Side-chain preferences of a minibinder against trigger factor

The surface that the binder covers on the FKBP-type PPIase domain of Chloroherpeton thalassium trigger factor spans strands, short helices and loops, mixing hydrophobic side chains with polar and charged ones. All structures and binding outcomes described here are computed rather than measured.

The target sequence is: TDIVIGDVQKLDADGTAIVGERQENQSFRLEYMKDDSPFFTALNGVNKGEERRVEVEVKEEDVPEENKKQTFLISVKEIKRMELP

The 72-residue starting binder is: SEFEEVDRIIREGLEFAENKVKNNPGMSLYEIGKEAADRAARRIREEGLKSGRDSNFLFYFFYSYLEAKFKQ

A model of the two together, with the target as the first chain:
């Protein structure tokens, strides 16, 4: 399975980076993602040095509007391959 | 390594969330995702790990997994 290592930057609704909302060296193990999840869709097949946007929409109606959608920019720094012997 | 320890906490957080869905049909995926994220973030902090992952990020990660798997 592949593990993607990257920096995660929160974006606002206009696609602008939210100051102070960046987290470095986050790991994304693809096997923990369902094929139709936004993280899998954005990161599957990604290469070192690329950037991908991941948009997550909360489907529940009784959630505050500010929490219903969040976009992250993932800047890929490393792809780690977990090979079986 | 620190990476593998964080990875373990995330994996266990996903298992926690899945079990919560099965055992609590009245809880929304939003509520369960939030609980799983808070739990995982606390564990990362308690183990002294420098992941940088906060509860807010983990919420969207866990929520998107649950939504994709269980599709409300």
């Amino acid at each position: 399975t592949d593990i993607v290592i990257g920096d995660v930057q929160k974006l606002d609704a206009d696609g602008t980076a939210i100051v102070g909302e960046r987290q470095e060296n986050q790991s994304f193990r693809l096997e923990y993602m369902k094929d139709d999840s936004p993280f899998f869709t954005a990161l599957n097949g990604v290469n070192k040095g690329e950037e991908r946007r991941v948009e997550v929409e909360v489907k529940e109606e009784d959630v505050p509007e500010e929490n219903k959608k969040q976009t992250f920019l993932i800047s890929v720094k490393e792809i780690k391959r977990m090979e079986l012997p | 390594s620190e990476f593998e320890e964080v990875d373990r906490i995330i994996r266990e957080g996903l298992e926690f969330a899945e079990n919560k869905v099965k055992n609590n049909p009245g809880m929304s995926l939003y509520e369960i995702g939030k609980e799983a994220a808070d739990r995982a973030a606390r564990r990362i902090r308690e183990e002294g790990l420098k992941s940088g992952r906060d509860s807010n990020f983990l919420f969207y990660f866990f929520y998107s997994y649950l939504e994709a798997k269980f599709k409300q």

Each candidate is made from, and compared with, the parent sequence, meaning the best design so far. Target residues are labelled as such; all others belong to the binder.

For the candidate combining D7R, L14V, F61A and A68Q, the predicted verdict is greatly impaired binding. No reliable pose emerges, so only the old contacts offer clues. F61A shrinks a side chain that lay against target F28, M33 and F39, while D7R reverses a charge paired with target R29. Either could contribute.

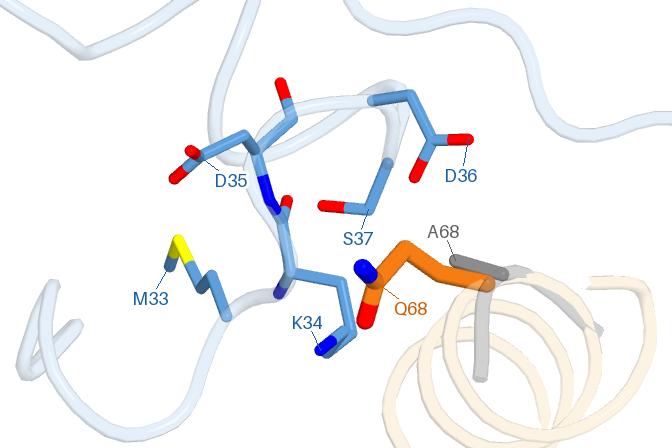
A68Q is overlaid on the parent's pose near target K34 and S37, with the old side chain gray, the new one orange and target residues blue. Each close-up shows one of several predicted models, with close polar atoms joined by dashes; only those that persist from model to model count as bonds in the text.

R11Y appears neutral in the prediction. Tyrosine still rests against target Y32 but loses arginine's hydrogen bond to it, suggesting that this bond is dispensable. The parent sequence stands.

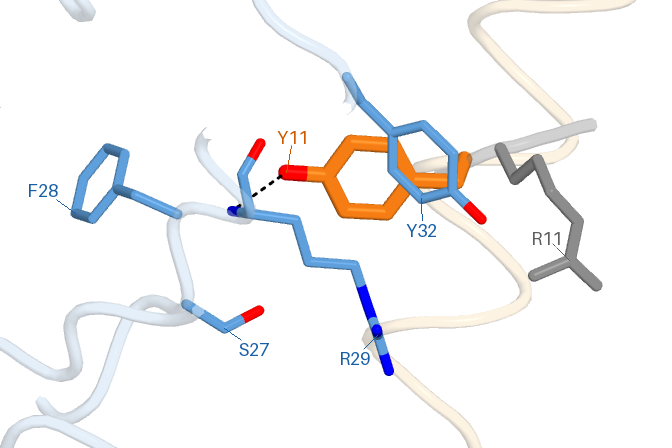
R11Y is shown with target R29 and Y32.

Together, S51E, Y63R, A68Y and Q72N are expected to weaken binding. R63 forms a salt bridge with target E60 but gives up tyrosine's contacts with target V58 and K59, and E51 loses a backbone hydrogen bond to target Q26. These losses may outweigh the wider reach of Y68, which adds target D36 and P38.

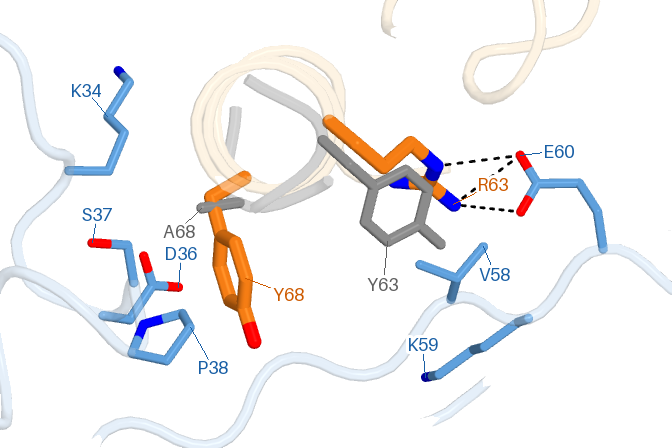
A68Y and Y63R are shown with target K34, S37, V58 and E60.

With F3H and Y65Q, predicted affinity increases, and this candidate becomes the parent sequence. H3 gives up phenylalanine's packing against target I3 and I5 and only grazes target N25 and S27. Q65 trades contact with target Y32 for packing against target M33 and hydrogen bonds to target S37 and the backbone of target K34. That polar fit plausibly helps, although neither mutation is tested alone.

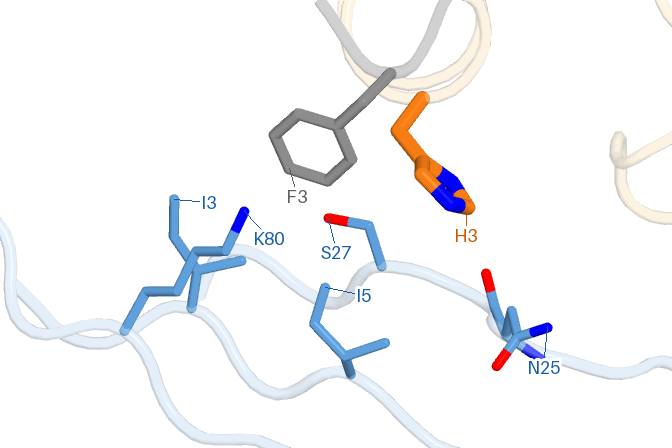
F3H is shown with target I3, I5, N25 and S27.

Carrying L14Q, L29M, G52N and D54E, the binder forms a modelled interaction that roughly matches the parent's. Q14 gains a hydrogen bond to the backbone of target Y32, whereas E54 loses aspartate's bond to target Q23. The effects may cancel, and none of the mutations is kept.

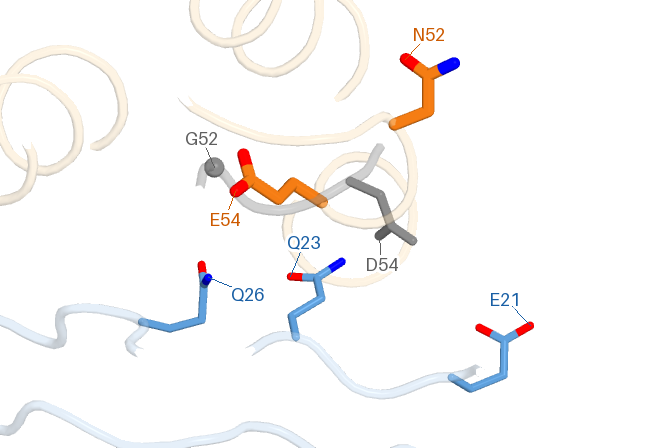
D54E and G52N are shown with target E21, Q23 and Q26.

For G52L, the computed verdict is an equivalent binder, so glycine stays. Leucine in this loop lies against target Q26 and bonds to it through its own backbone, but D54 loses its hydrogen bond to target Q23, perhaps an even exchange.

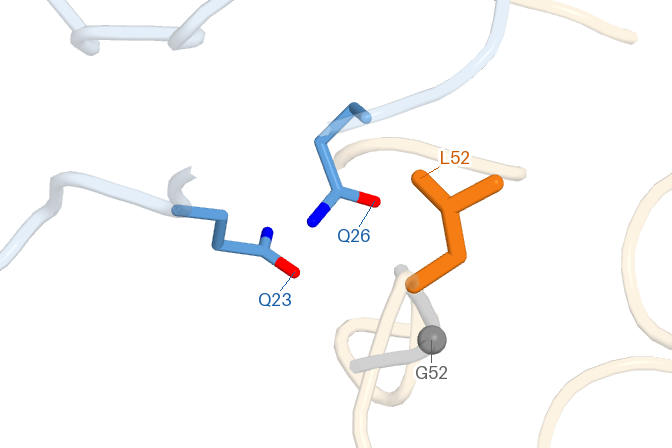
G52L is shown beside target Q23 and Q26.

D7T with S64W appears to compromise predicted binding severely. Threonine forfeits the salt bridge to target R29. Tryptophan occupies serine's place against target P38 and V56, while neighbouring Q65 loses its packing and hydrogen bonds. The large ring may keep the binder's third helix from seating properly.

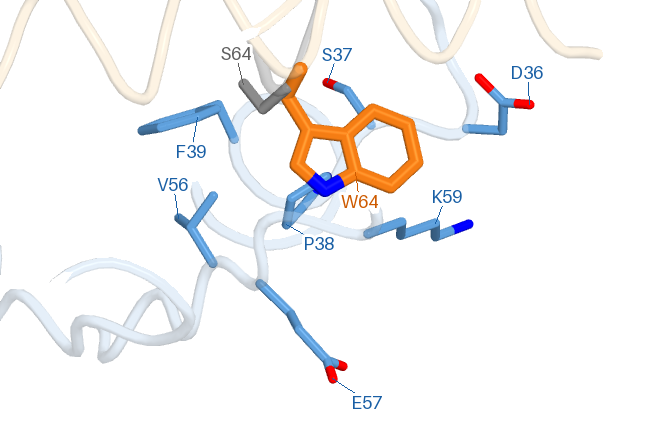
S64W is shown among target S37, P38, F39 and V56.

S28Y is expected to leave binding much as it is, and is not adopted. In the loop before the second helix, tyrosine leans on target E60, which serine only brushed. Covering a flexible, charged side chain probably earns little.

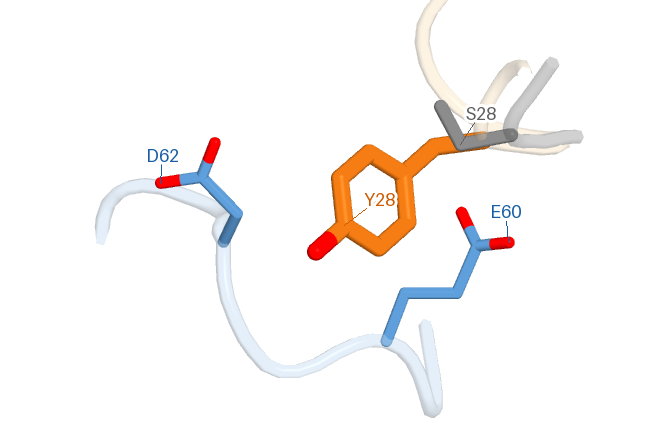
S28Y is shown near target E60 and D62.

With H3N, Y30N, Y60W and F61Y, predicted affinity falls sharply, and the binder cannot be placed with confidence. In the parent, Y60 sits among target V56, V58, Q70 and F72, and F61 meets target M33 and F39. Extra bulk or a buried hydroxyl could disrupt this largely hydrophobic patch, although H3N and Y30N may share the blame.

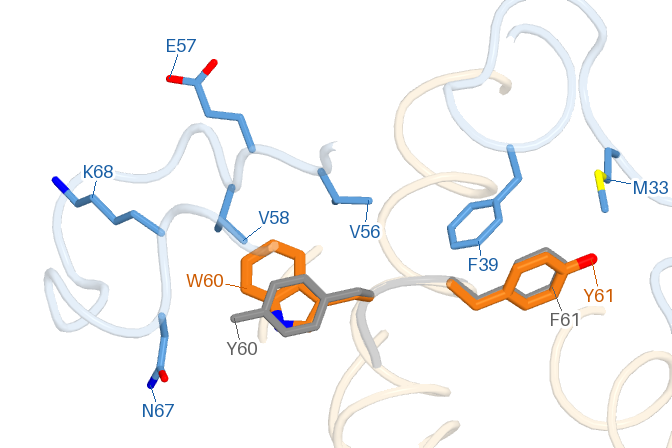
Y60W and F61Y are overlaid on the parent's pose near target M33, F39, V56 and N67.

Carrying Y60H, the binder is predicted to hold the target about as well as the parent, which is retained. Histidine still meets target V56, Q70 and F72 but lacks the hydrogen bond to the backbone of target N67. A ring that fits may matter more here than that bond.

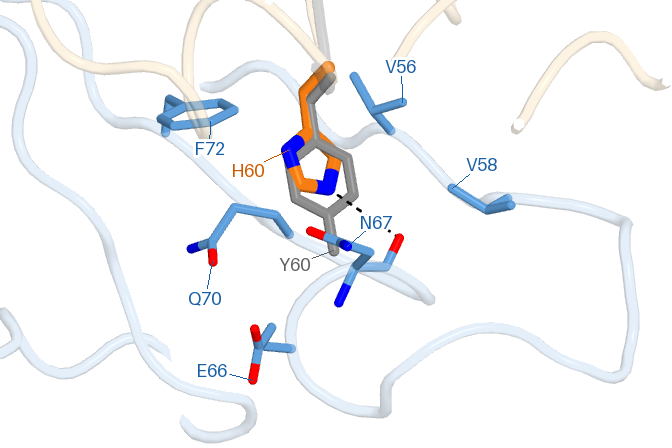
Y60H is shown with target V56, N67, Q70 and F72.

For D7L, the predicted verdict is an improved binder, and the mutation joins the parent sequence. Aspartate in the first helix made a hydrogen bond to target S27 and a salt bridge to target R29; leucine instead nestles against target I3, S27, F28 and R29. Burying this strand surface is probably worth more than polar contacts that must compete with water.

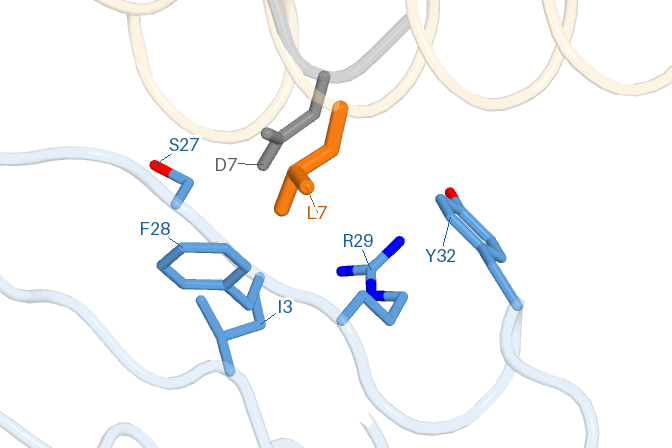
D7L is shown with target I3, S27, F28 and R29.

L7V with Y30G appears to compromise binding in the model. The shorter valine no longer reaches target F28. Glycine removes tyrosine's packing against target E60 and V63, and the backbone hydrogen bonds from positions 29 and 30 to target E60 disappear, possibly because the second helix loosens. The effects cannot be separated.

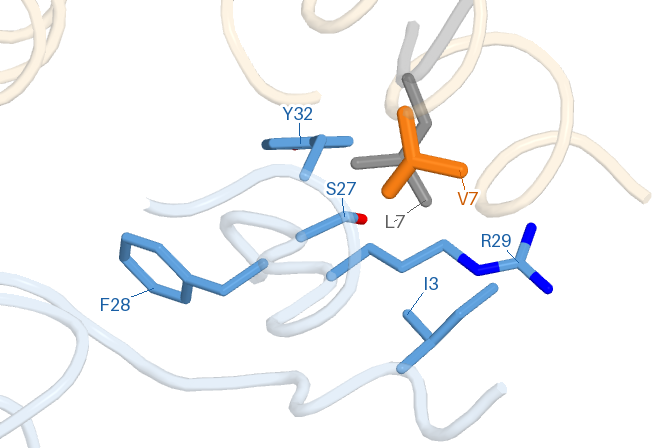
L7V is shown beside target I3, F28 and R29.

F59L is expected to leave binding essentially unchanged, and is not carried forward. Leucine loses phenylalanine's contact with target V58, but Y30 and Y60 now touch that residue and may compensate.

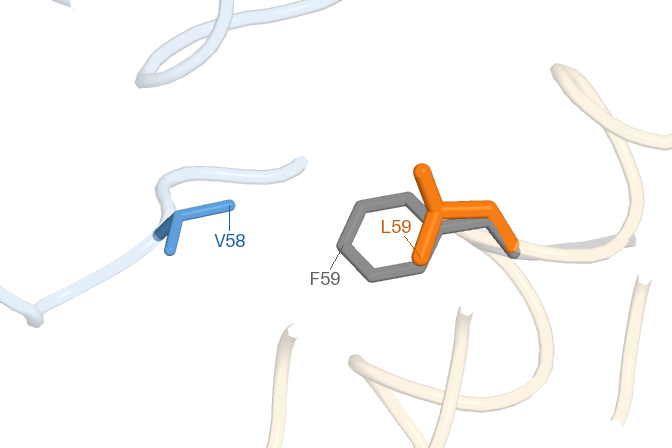
F59L is shown with target V58.

With H3S and Q65S, computed affinity decreases. S3 loses histidine's contact with target I5 and its hydrogen bond to target S27, while S65 keeps none of glutamine's contacts with target M33, K34 and S37. Serine seems too short at one or both sites.

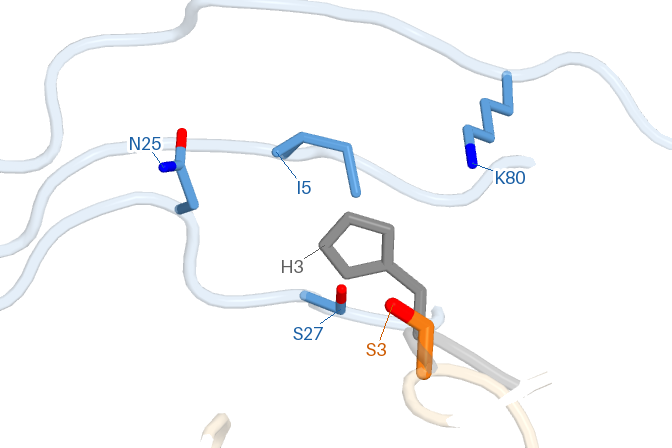
H3S is shown with target I5, N25 and S27.

Carrying H3E, L7E, R11K and R39I, the binder forms a weaker predicted interaction than the parent. E3 gains a salt bridge to target K80, but E7 retains only target S27 from leucine's patch. K11 still meets target Y32 and position 39 has no lasting contact, so lost packing at position 7 is the likeliest cause.

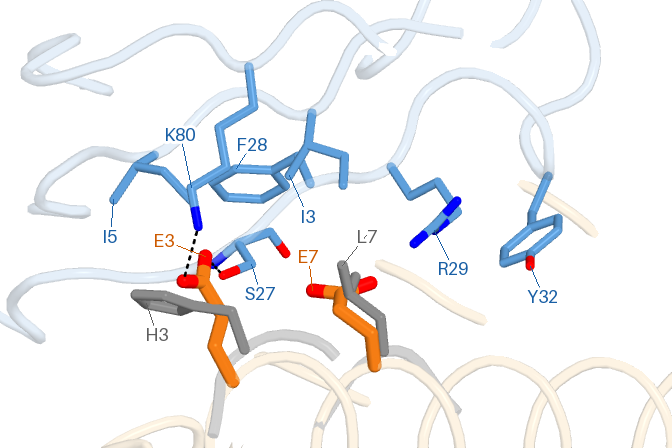
L7E and H3E are shown with target I3, S27, R29 and K80.

Together, N56F, S64N, K69R and K71E are expected to weaken binding. F56 swaps a hydrogen bond to target K10 for broad packing, while N64 and R69 bond to the backbones of target F39 and Y32, respectively. E71, however, loses lysine's salt bridge to target D36. That charge reversal, or crowding at position 64, may outweigh the additions.

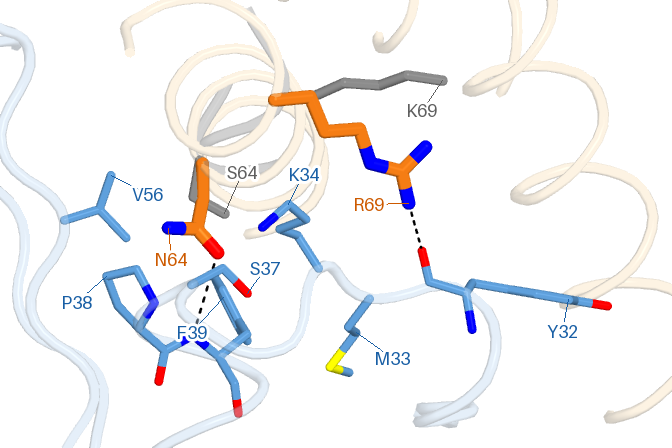
S64N and K69R are shown with target Y32, K34, P38 and F39.

With R11K, E47R, R53P and E67R, predicted affinity increases, and all are kept. K11 and R67 lie against target Y32 and K59, respectively, as their predecessors did; R47 has no stable target contact, and P53 only skims target Q23 and Q26. The contacts do not readily explain the gain, although proline may stiffen the loop, where D54 adds a backbone hydrogen bond to target Q23.

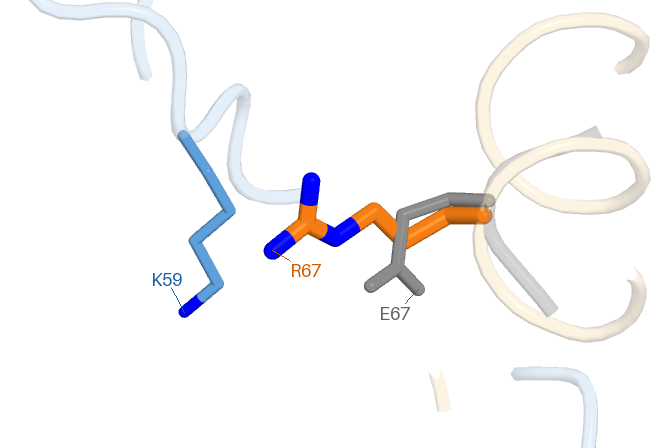
E67R is shown beside target K59.

This last candidate is the best overall, with a confidently modelled interface and far better predicted binding than the start. It carries F3H, D7L, R11K, E47R, R53P, Y65Q and E67R.

Its sequence is: SEHEEVLRIIKEGLEFAENKVKNNPGMSLYEIGKEAADRAARRIRERGLKSGPDSNFLFYFFYSQLRAKFKQ

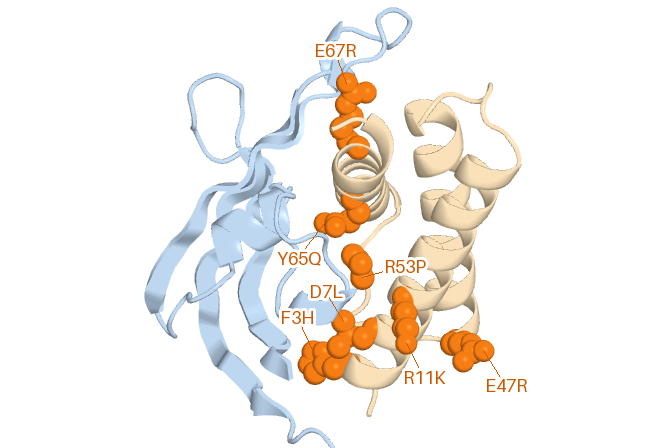
The final complex shows the target in pale blue and the binder in pale orange, with side chains that differ from the start as orange spheres.

The predictions favor an interface built around the binder's third helix, with rings at positions 57, 60, 61 and 63 covering target F28, M33, F39, V56, V58 and F72. Histidine can replace Y60, and leucine can replace F59. On the first helix, the clearest preference is for leucine at position 7, against the target's strands. Evidence from combined mutations also favors histidine at 3, tyrosine at 30 beside target E60, a small serine at 64, and a glutamine at 65 long enough to reach target K34 and S37.

The changes to avoid, all inferred from combined mutations, are bulk at position 64, charge at 7, replacement of Y30, F61 or Y63, and shortening to serine at 3 and 65. Extra contact from loop positions 28 and 52 brings no clear predicted benefit, so the target seems to reward side chains that fit more than side chains that merely touch more of it.